# Minibinder substitutions at the interface with PCu(A)C

The target is the copper chaperone PCu(A)C from Betaproteobacteria.

Target sequence: MLALTLIAAASEEAGVSVRNAWVRESPPGVAMMAGYMALQNNTSRSQVIVAAHSSDFETVMIHRTIVKNGMAGMEHAPQIELAPNASLIFAPGGYHLMLMNPKRTLRAGNSVVINLEFRGGPVLPVAFEVRK

Starting binder: MSKFSDEKKTRIIKKTIRRMKELARMIKSGEKGPKTRKELIEELRETALDLLEFLVYEGLYEEYKEVFKDV

In silico complex, binder last:
Amino acid sequence: MLALTLIAAASEEAGVSVRNAWVRESPPGVAMMAGYMALQNNTSRSQVIVAAHSSDFETVMIHRTIVKNGMAGMEHAPQIELAPNASLIFAPGGYHLMLMNPKRTLRAGNSVVINLEFRGGPVLPVAFEVRK
Amino acid sequence: MSKFSDEKKTRIIKKTIRRMKELARMIKSGEKGPKTRKELIEELRETALDLLEFLVYEGLYEEYKEVFKDV
């Protein structure tokens, strides 16, 4: 029964890695910041980010840059699916984290933790470096 | 890396600014149209926020920040 218990024990593979996590320092008086990262799904299964949160912000949303009628627009992305072995770089014209209403002053060189929530319950804390 | 060329970014920004100025003019003048004054104010707010986010994300806020001065 011990072998069956060990086989049945859930082990969460370190399935998604994050590189180059950073936040652009906001101008004075601007209550929003943009976060960037590179995601890699290191598993043979789809991994889905369903939410993000941080104790340093009132709200964290996943946004995607769009162009509507030739003008700047942003679209809320309720989730991000990473196919097996896929990577996704948050970049202009793609995805970014919208970080609303910082609860403290964040300057270049500071660090902020943003938690990525995955479908199924896993939470991945990620340290983001604030940069100019 | 932005997927937008510098030329495309400039076009998006300038068109967005033009719309903001048009909305501001319509609100100030009381111009008759299909949208109420409340709807115009909300569109201006949304458009300005979309431009601000775009500029921050693209690293271009300092170049265009003066457009928000009289909003």

All structures and binding effects here, however plausible, are computed predictions and not measurements.

## The binder's N-terminal loop and helices

The first variant changes the starting binder by S to H at position 2, F to I at position 4 and L to E at position 51. With these substitutions, it is predicted to bind far worse. In the starting design, loop residue S2 rests on target P92, F4 lies against target T65, V67 and G93, and L51 in helix 2 only grazes target A72. The variant cannot be placed reliably, so its contacts offer no explanation. The starting design remains the current lead.

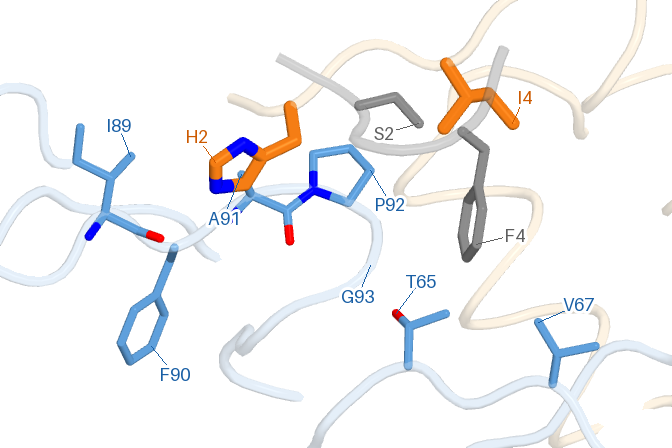
F to I at position 4 and S to H at position 2, overlaid on the earlier pose near target T65, V67 and P92, with old side chains gray, new ones orange and target residues blue. These views use one predicted model apiece and draw its polar contacts as dashes; the description keeps to bonds found in a majority of the models.

Next come T to W at position 16 and R to A at position 19, both in helix 1. Of the two designs, the current lead is by far the better predicted binder. Both original residues contact target M71, and T16 also hydrogen bonds to the backbone of target A72. The variant has no dependable pose. Tryptophan may be too bulky so near the target backbone, although losing the arginine could also matter.

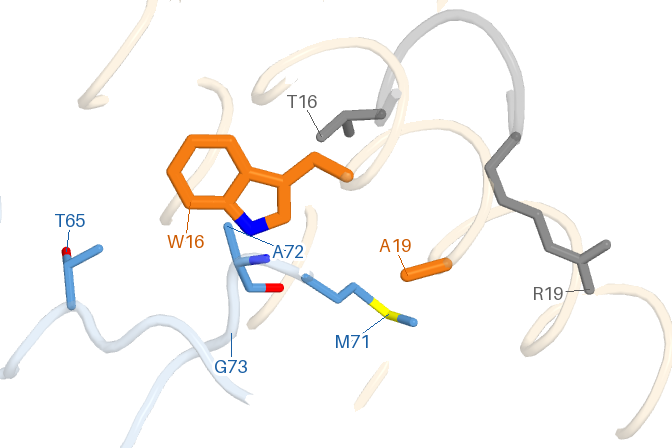
T to W at position 16 and R to A at position 19, near target M71 and A72.

The combination of F to N at position 4, L to W at position 51 and Y to L at position 57 seems not to matter for predicted binding. Neither N4 nor W51 makes a lasting contact, and binder S2 and K3 lose theirs. In helix 2, L57 keeps the tyrosine's backbone hydrogen bonds to target R24 and Y36 and its contact with H96, while trading P92 for A34 and M74. This hydrophobic packing may offset the loosened loop. The current lead is kept.

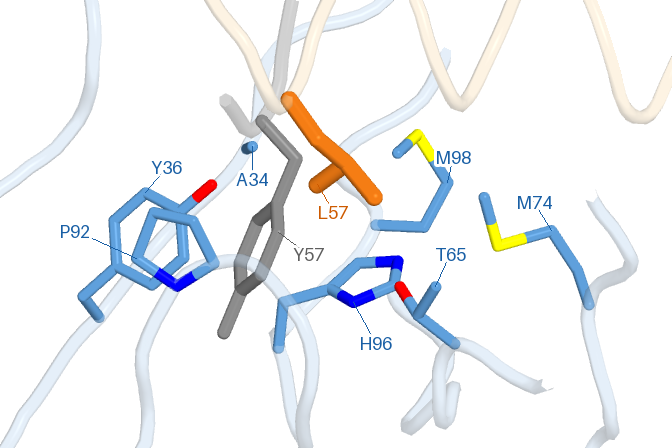
Y to L at position 57, among target A34, Y36, M74 and H96.

If F to Y at position 54, V to F at position 56 and Y to W at position 61 are made, binding is expected to be far worse. F54 normally sits against target T65, A72 and M74, the V56 backbone bonds to target R24, and Y61 in helix 3 covers target P27 and V30. Every replacement is larger, so crowding is plausible, but there is no reliable pose to confirm it.

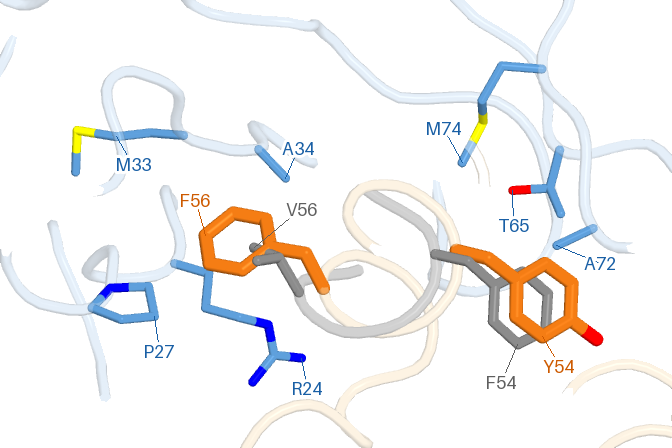
V to F at position 56 and F to Y at position 54, near target R24, T65 and M74.

Between the current lead and a variant with K to E at position 15 and L to S at position 52, the better predicted binder is the lead. K15 bonds to the backbone of target N69 and lies along G70 and M71. E15 only brushes the latter two, and its carboxylate cannot donate a hydrogen bond. S52 exchanges leucine's hydrophobic contact with target M32 for a bond to R24. The binder also shifts, gaining helix 2 contacts but losing loop contacts with target P92 and G93.

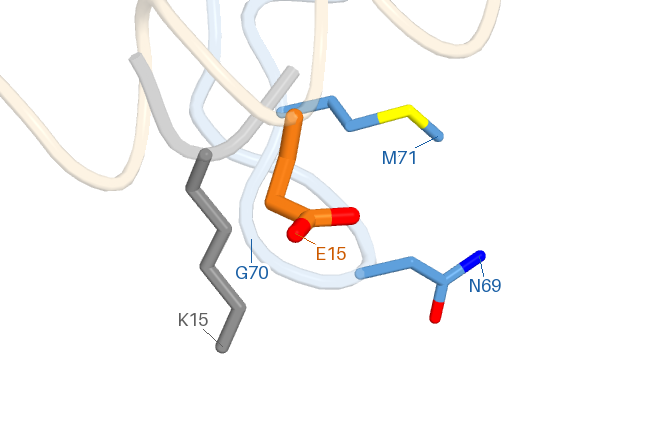
K to E at position 15, beside target N69, G70 and M71.

Together, M to Q at position 1, R to Y at position 11 and T to W at position 16 seem to hurt predicted binding badly. M1 only skims target A91 and P92, as R11 does target G70, whereas T16 bonds to target A72. The variant finds no trustworthy placement. Both variants carrying W16 behave this way, which casts suspicion on the tryptophan without isolating it.

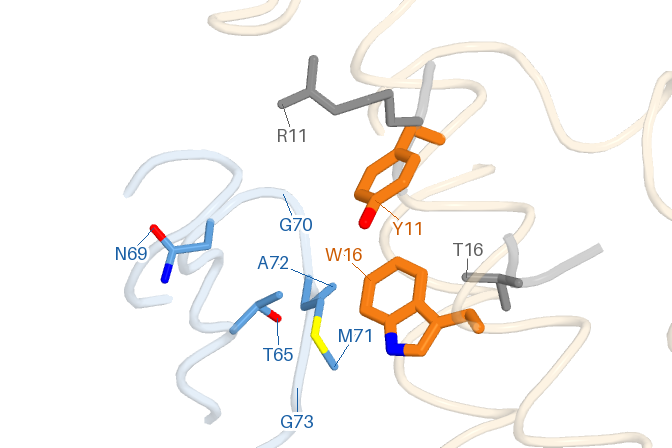
T to W at position 16 and R to Y at position 11, near target G70, M71 and A72.

## Around target P92 and A72

With K to L at position 3, F to W at position 4 and E to R at position 58, the binder is predicted to bind worse. L3 loses the backbone-to-backbone hydrogen bond that K3 makes with target P92. W4 still reaches target T65 and V67, but no longer G93. R58 gives up the glutamate's contact with target P92 and makes only glancing ones. A weaker hold on the target's P92 loop is a likely cause.

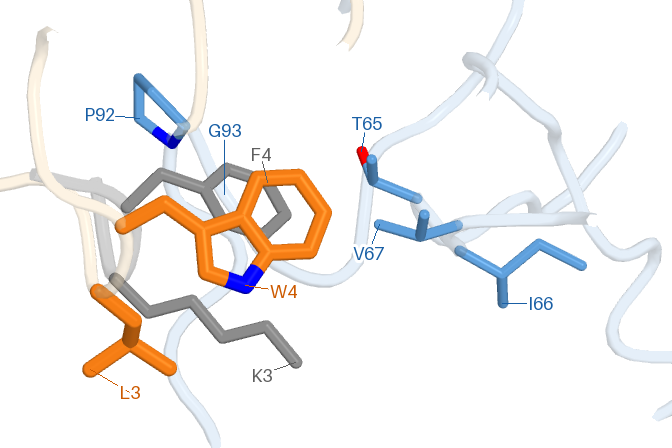
F to W at position 4 and K to L at position 3, near target T65, V67 and P92.

Another variant carries K to I at position 3, T to N at position 16 and E to D at position 62. Compared with the current lead, it is the better predicted binder. I3 keeps the backbone bond to target P92 and the contact with G93. N16 retains threonine's interactions and adds packing against target A72, suggesting that a small amide fits well here. D62 lightly meets target P27, where E62 has no regular partner, while binder D50 loses its salt bridge to target K68. No single substitution can take the credit, and all three carry forward in the new lead.

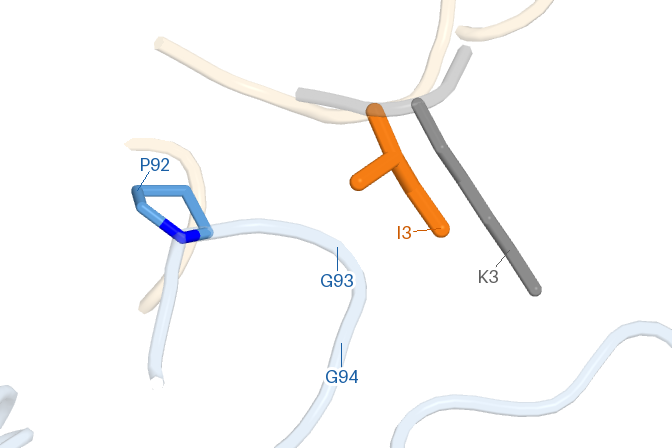
K to I at position 3, beside target P92, G93 and G94.

Pairing M to Y at position 1 with F to S at position 54 appears to hurt modelled binding severely. Position 1 remains marginal to the interface. F54 fills a patch formed by target T65, A72 and M74, whereas S54 scarcely reaches the last two. Binder E58 also loses its contact with target P92 and its bond to the G93 backbone. Removing the ring's broad nonpolar surface is the likelier cause.

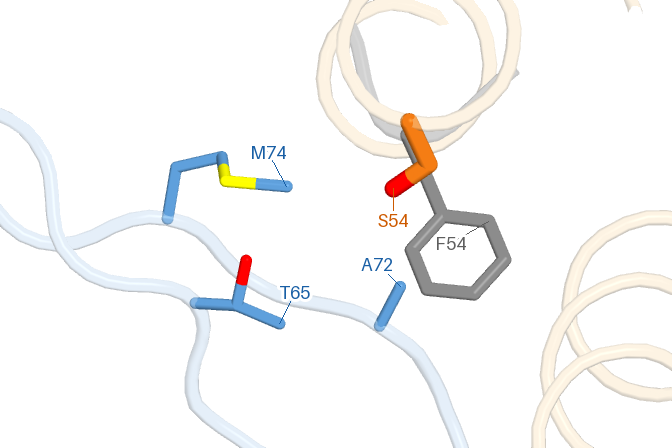
F to S at position 54, facing target T65, A72 and M74.

If the lead takes I to L at position 3, D to R at position 50 and E to L at position 58, it is expected to bind far worse. In the lead, I3 and E58 both engage target P92 and G93, while D50 lies against target A72 and G73. Reversing one charge and removing another might disturb both sites, but the modelled complex is too uncertain to tell.

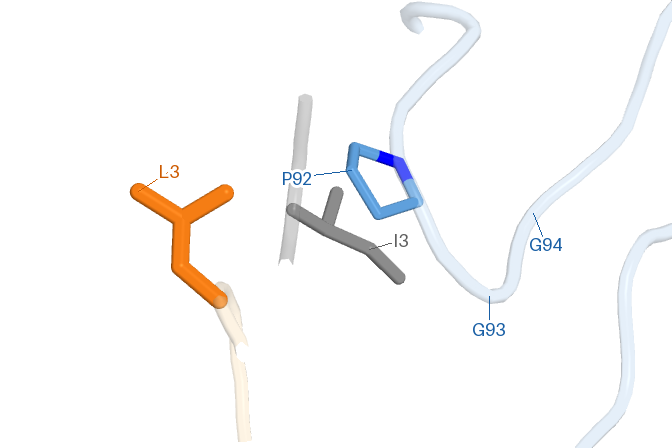
I to L at position 3, beside target P92, G93 and G94.

The next substitutions are S to W at position 2, N to L at position 16 and E to W at position 58. Of lead and variant, the lead is predicted to bind much better. S2 and E58 contact target P92, and N16 and E58 bond to the target backbone at A72 and G93, respectively. No credible pose emerges for the variant. Leucine's side chain cannot hydrogen bond, and two tryptophans may overcrowd target P92.

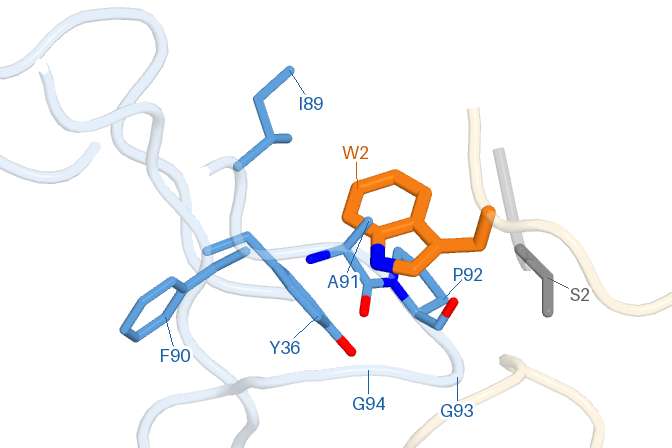
S to W at position 2, overlaid on the earlier pose near target A91, P92 and G93.

## Helix 2 and the target's histidines

Combining N to Y at position 16 with Y to F at position 57 seems very damaging to predicted binding. In the lead, N16 sits against target M71 and A72, while Y57 contacts target A34, M74, H96 and M98 and bonds through its backbone to Y36. The variant's placement is unresolved. Another large ring at position 16 fits the earlier pattern, though the missing hydroxyl at 57 may contribute.

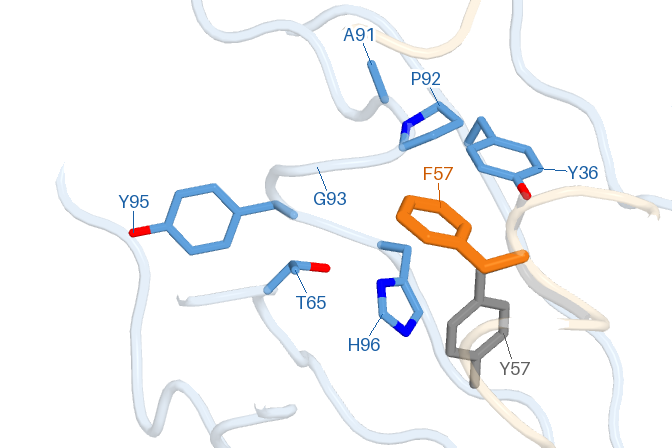
Y to F at position 57, near target Y36, P92 and H96.

If I to V at position 12 and E to Q at position 53 are made, the binder is predicted to bind about equally well. V12 reaches the same target residues as isoleucine: V67, M71 and A72. Q53 stays against target M32 and M74 but loses the glutamate's hydrogen bonds to H63 and H96, suggesting that these are dispensable in this setting. Neither substitution is carried forward.

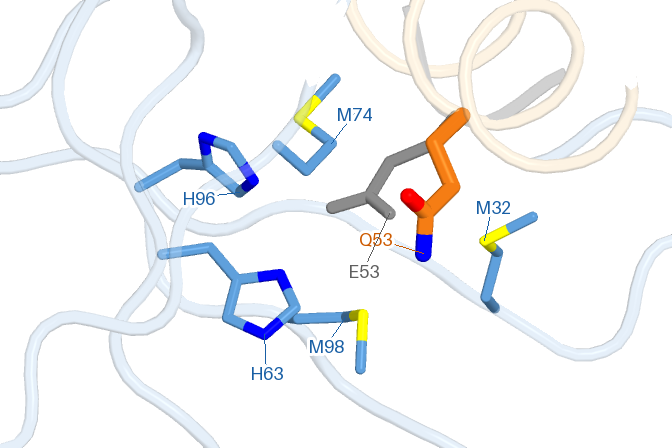
E to Q at position 53, among target M32, H63, M74 and H96.

Set against the current lead, a variant with M to I at position 1, D to Q at position 50 and E to W at position 53 is the better predicted binder. I1 stays peripheral. Q50, longer than aspartate and able to donate hydrogen bonds, leaves target A72, keeps G73 and gains a bond to the M74 backbone. W53 gives up the histidine bonds but touches target M98 as well as M32 and M74, and methionines generally suit aromatic rings. Either gain could explain the result, and the variant becomes the current lead.

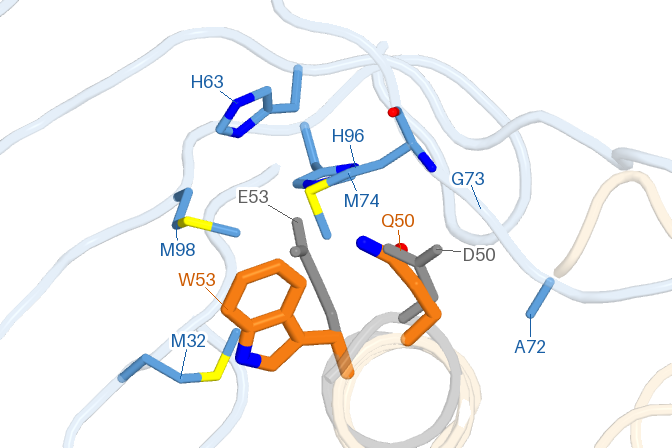
E to W at position 53 and D to Q at position 50, near target M32, G73, M74 and M98.

The set of Q to N at position 50, Y to F at position 57 and E to K at position 58 seems to weaken computed binding greatly. The shorter N50 bonds to the backbone of target A72 instead of M74. F57 lacks the tyrosine's bonds to target H96 and R24 and its contact with M32. K58 still touches target G93 but loses the bond to it and the P92 contact. Binder S2 and I3 also lose their bonds to target P92, so the damage may reflect a whole polar network coming apart.

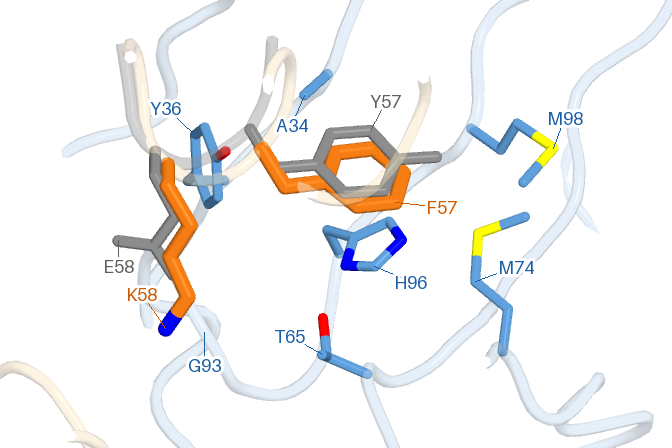
Y to F at position 57 and E to K at position 58, near target Y36, G93 and H96.

With W to E at position 53 and Y to E at position 57, the binder is predicted to bind better. E53 recovers the bonds to target H63 and H96 while still touching all three methionines. E57 gives up the ring's contacts with target M32, A34 and M74 but keeps the bonds to R24, Y36 and H96. It also meets target P92 and adds bonds to T65 and the G93 backbone. These polar gains plausibly outweigh the losses, which include the bond from binder Q50 to target M74. Both substitutions are kept.

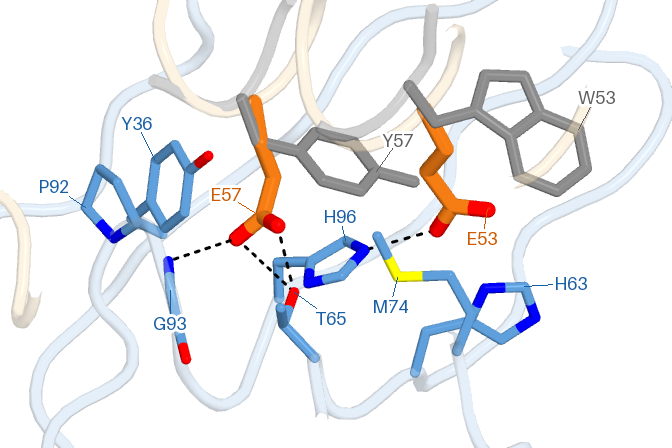
Y to E at position 57 and W to E at position 53, among target Y36, H63, T65 and H96.

## The whole interface

This last variant is the best design overall and is predicted to bind far better than the start, from which it differs by I1, I3, N16, Q50, E57 and D62.

Final binder: ISIFSDEKKTRIIKKNIRRMKELARMIKSGEKGPKTRKELIEELRETALQLLEFLVEEGLYDEYKEVFKDV

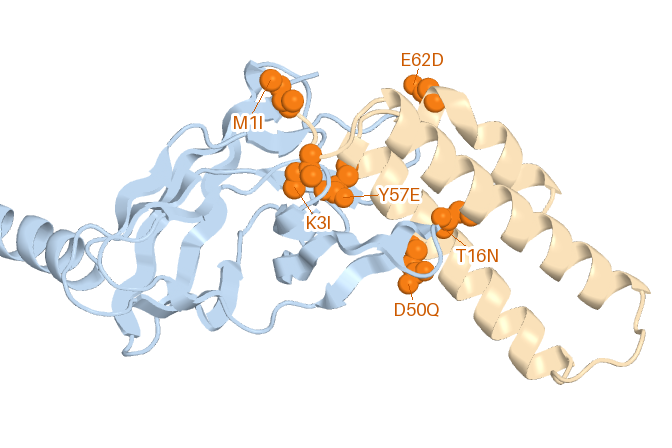
The final complex, with the target pale blue, the binder pale orange and side chains that differ from the start as orange spheres.

The predictions favor a binder whose helix 2 combines hydrogen bonding with nonpolar packing, though grouped substitutions make each preference an inference. Glutamates at binder positions 53 and 57 suit target H63, H96 and T65, glutamate at 58 holds target P92 and G93, and phenylalanine at 54 covers target T65 and A72. There is some latitude: position 53 also accommodates glutamine or tryptophan, 57 tyrosine or leucine, and 50 aspartate or glutamine.

In helix 1, the predictions favor a small polar side chain at 16 that bonds to the target A72 backbone, lysine at 15 and a branched hydrophobic residue at 12. The best design also keeps leucine at 52 against target M32, and isoleucine at 3 with its backbone bonded to target P92.

The changes to avoid, each seen only in variants with poorer predicted binding, include aromatic or hydrophobic residues at 16, serine or tyrosine at 54, phenylalanine at 57, leucine at 3, and positive or hydrophobic residues at 58.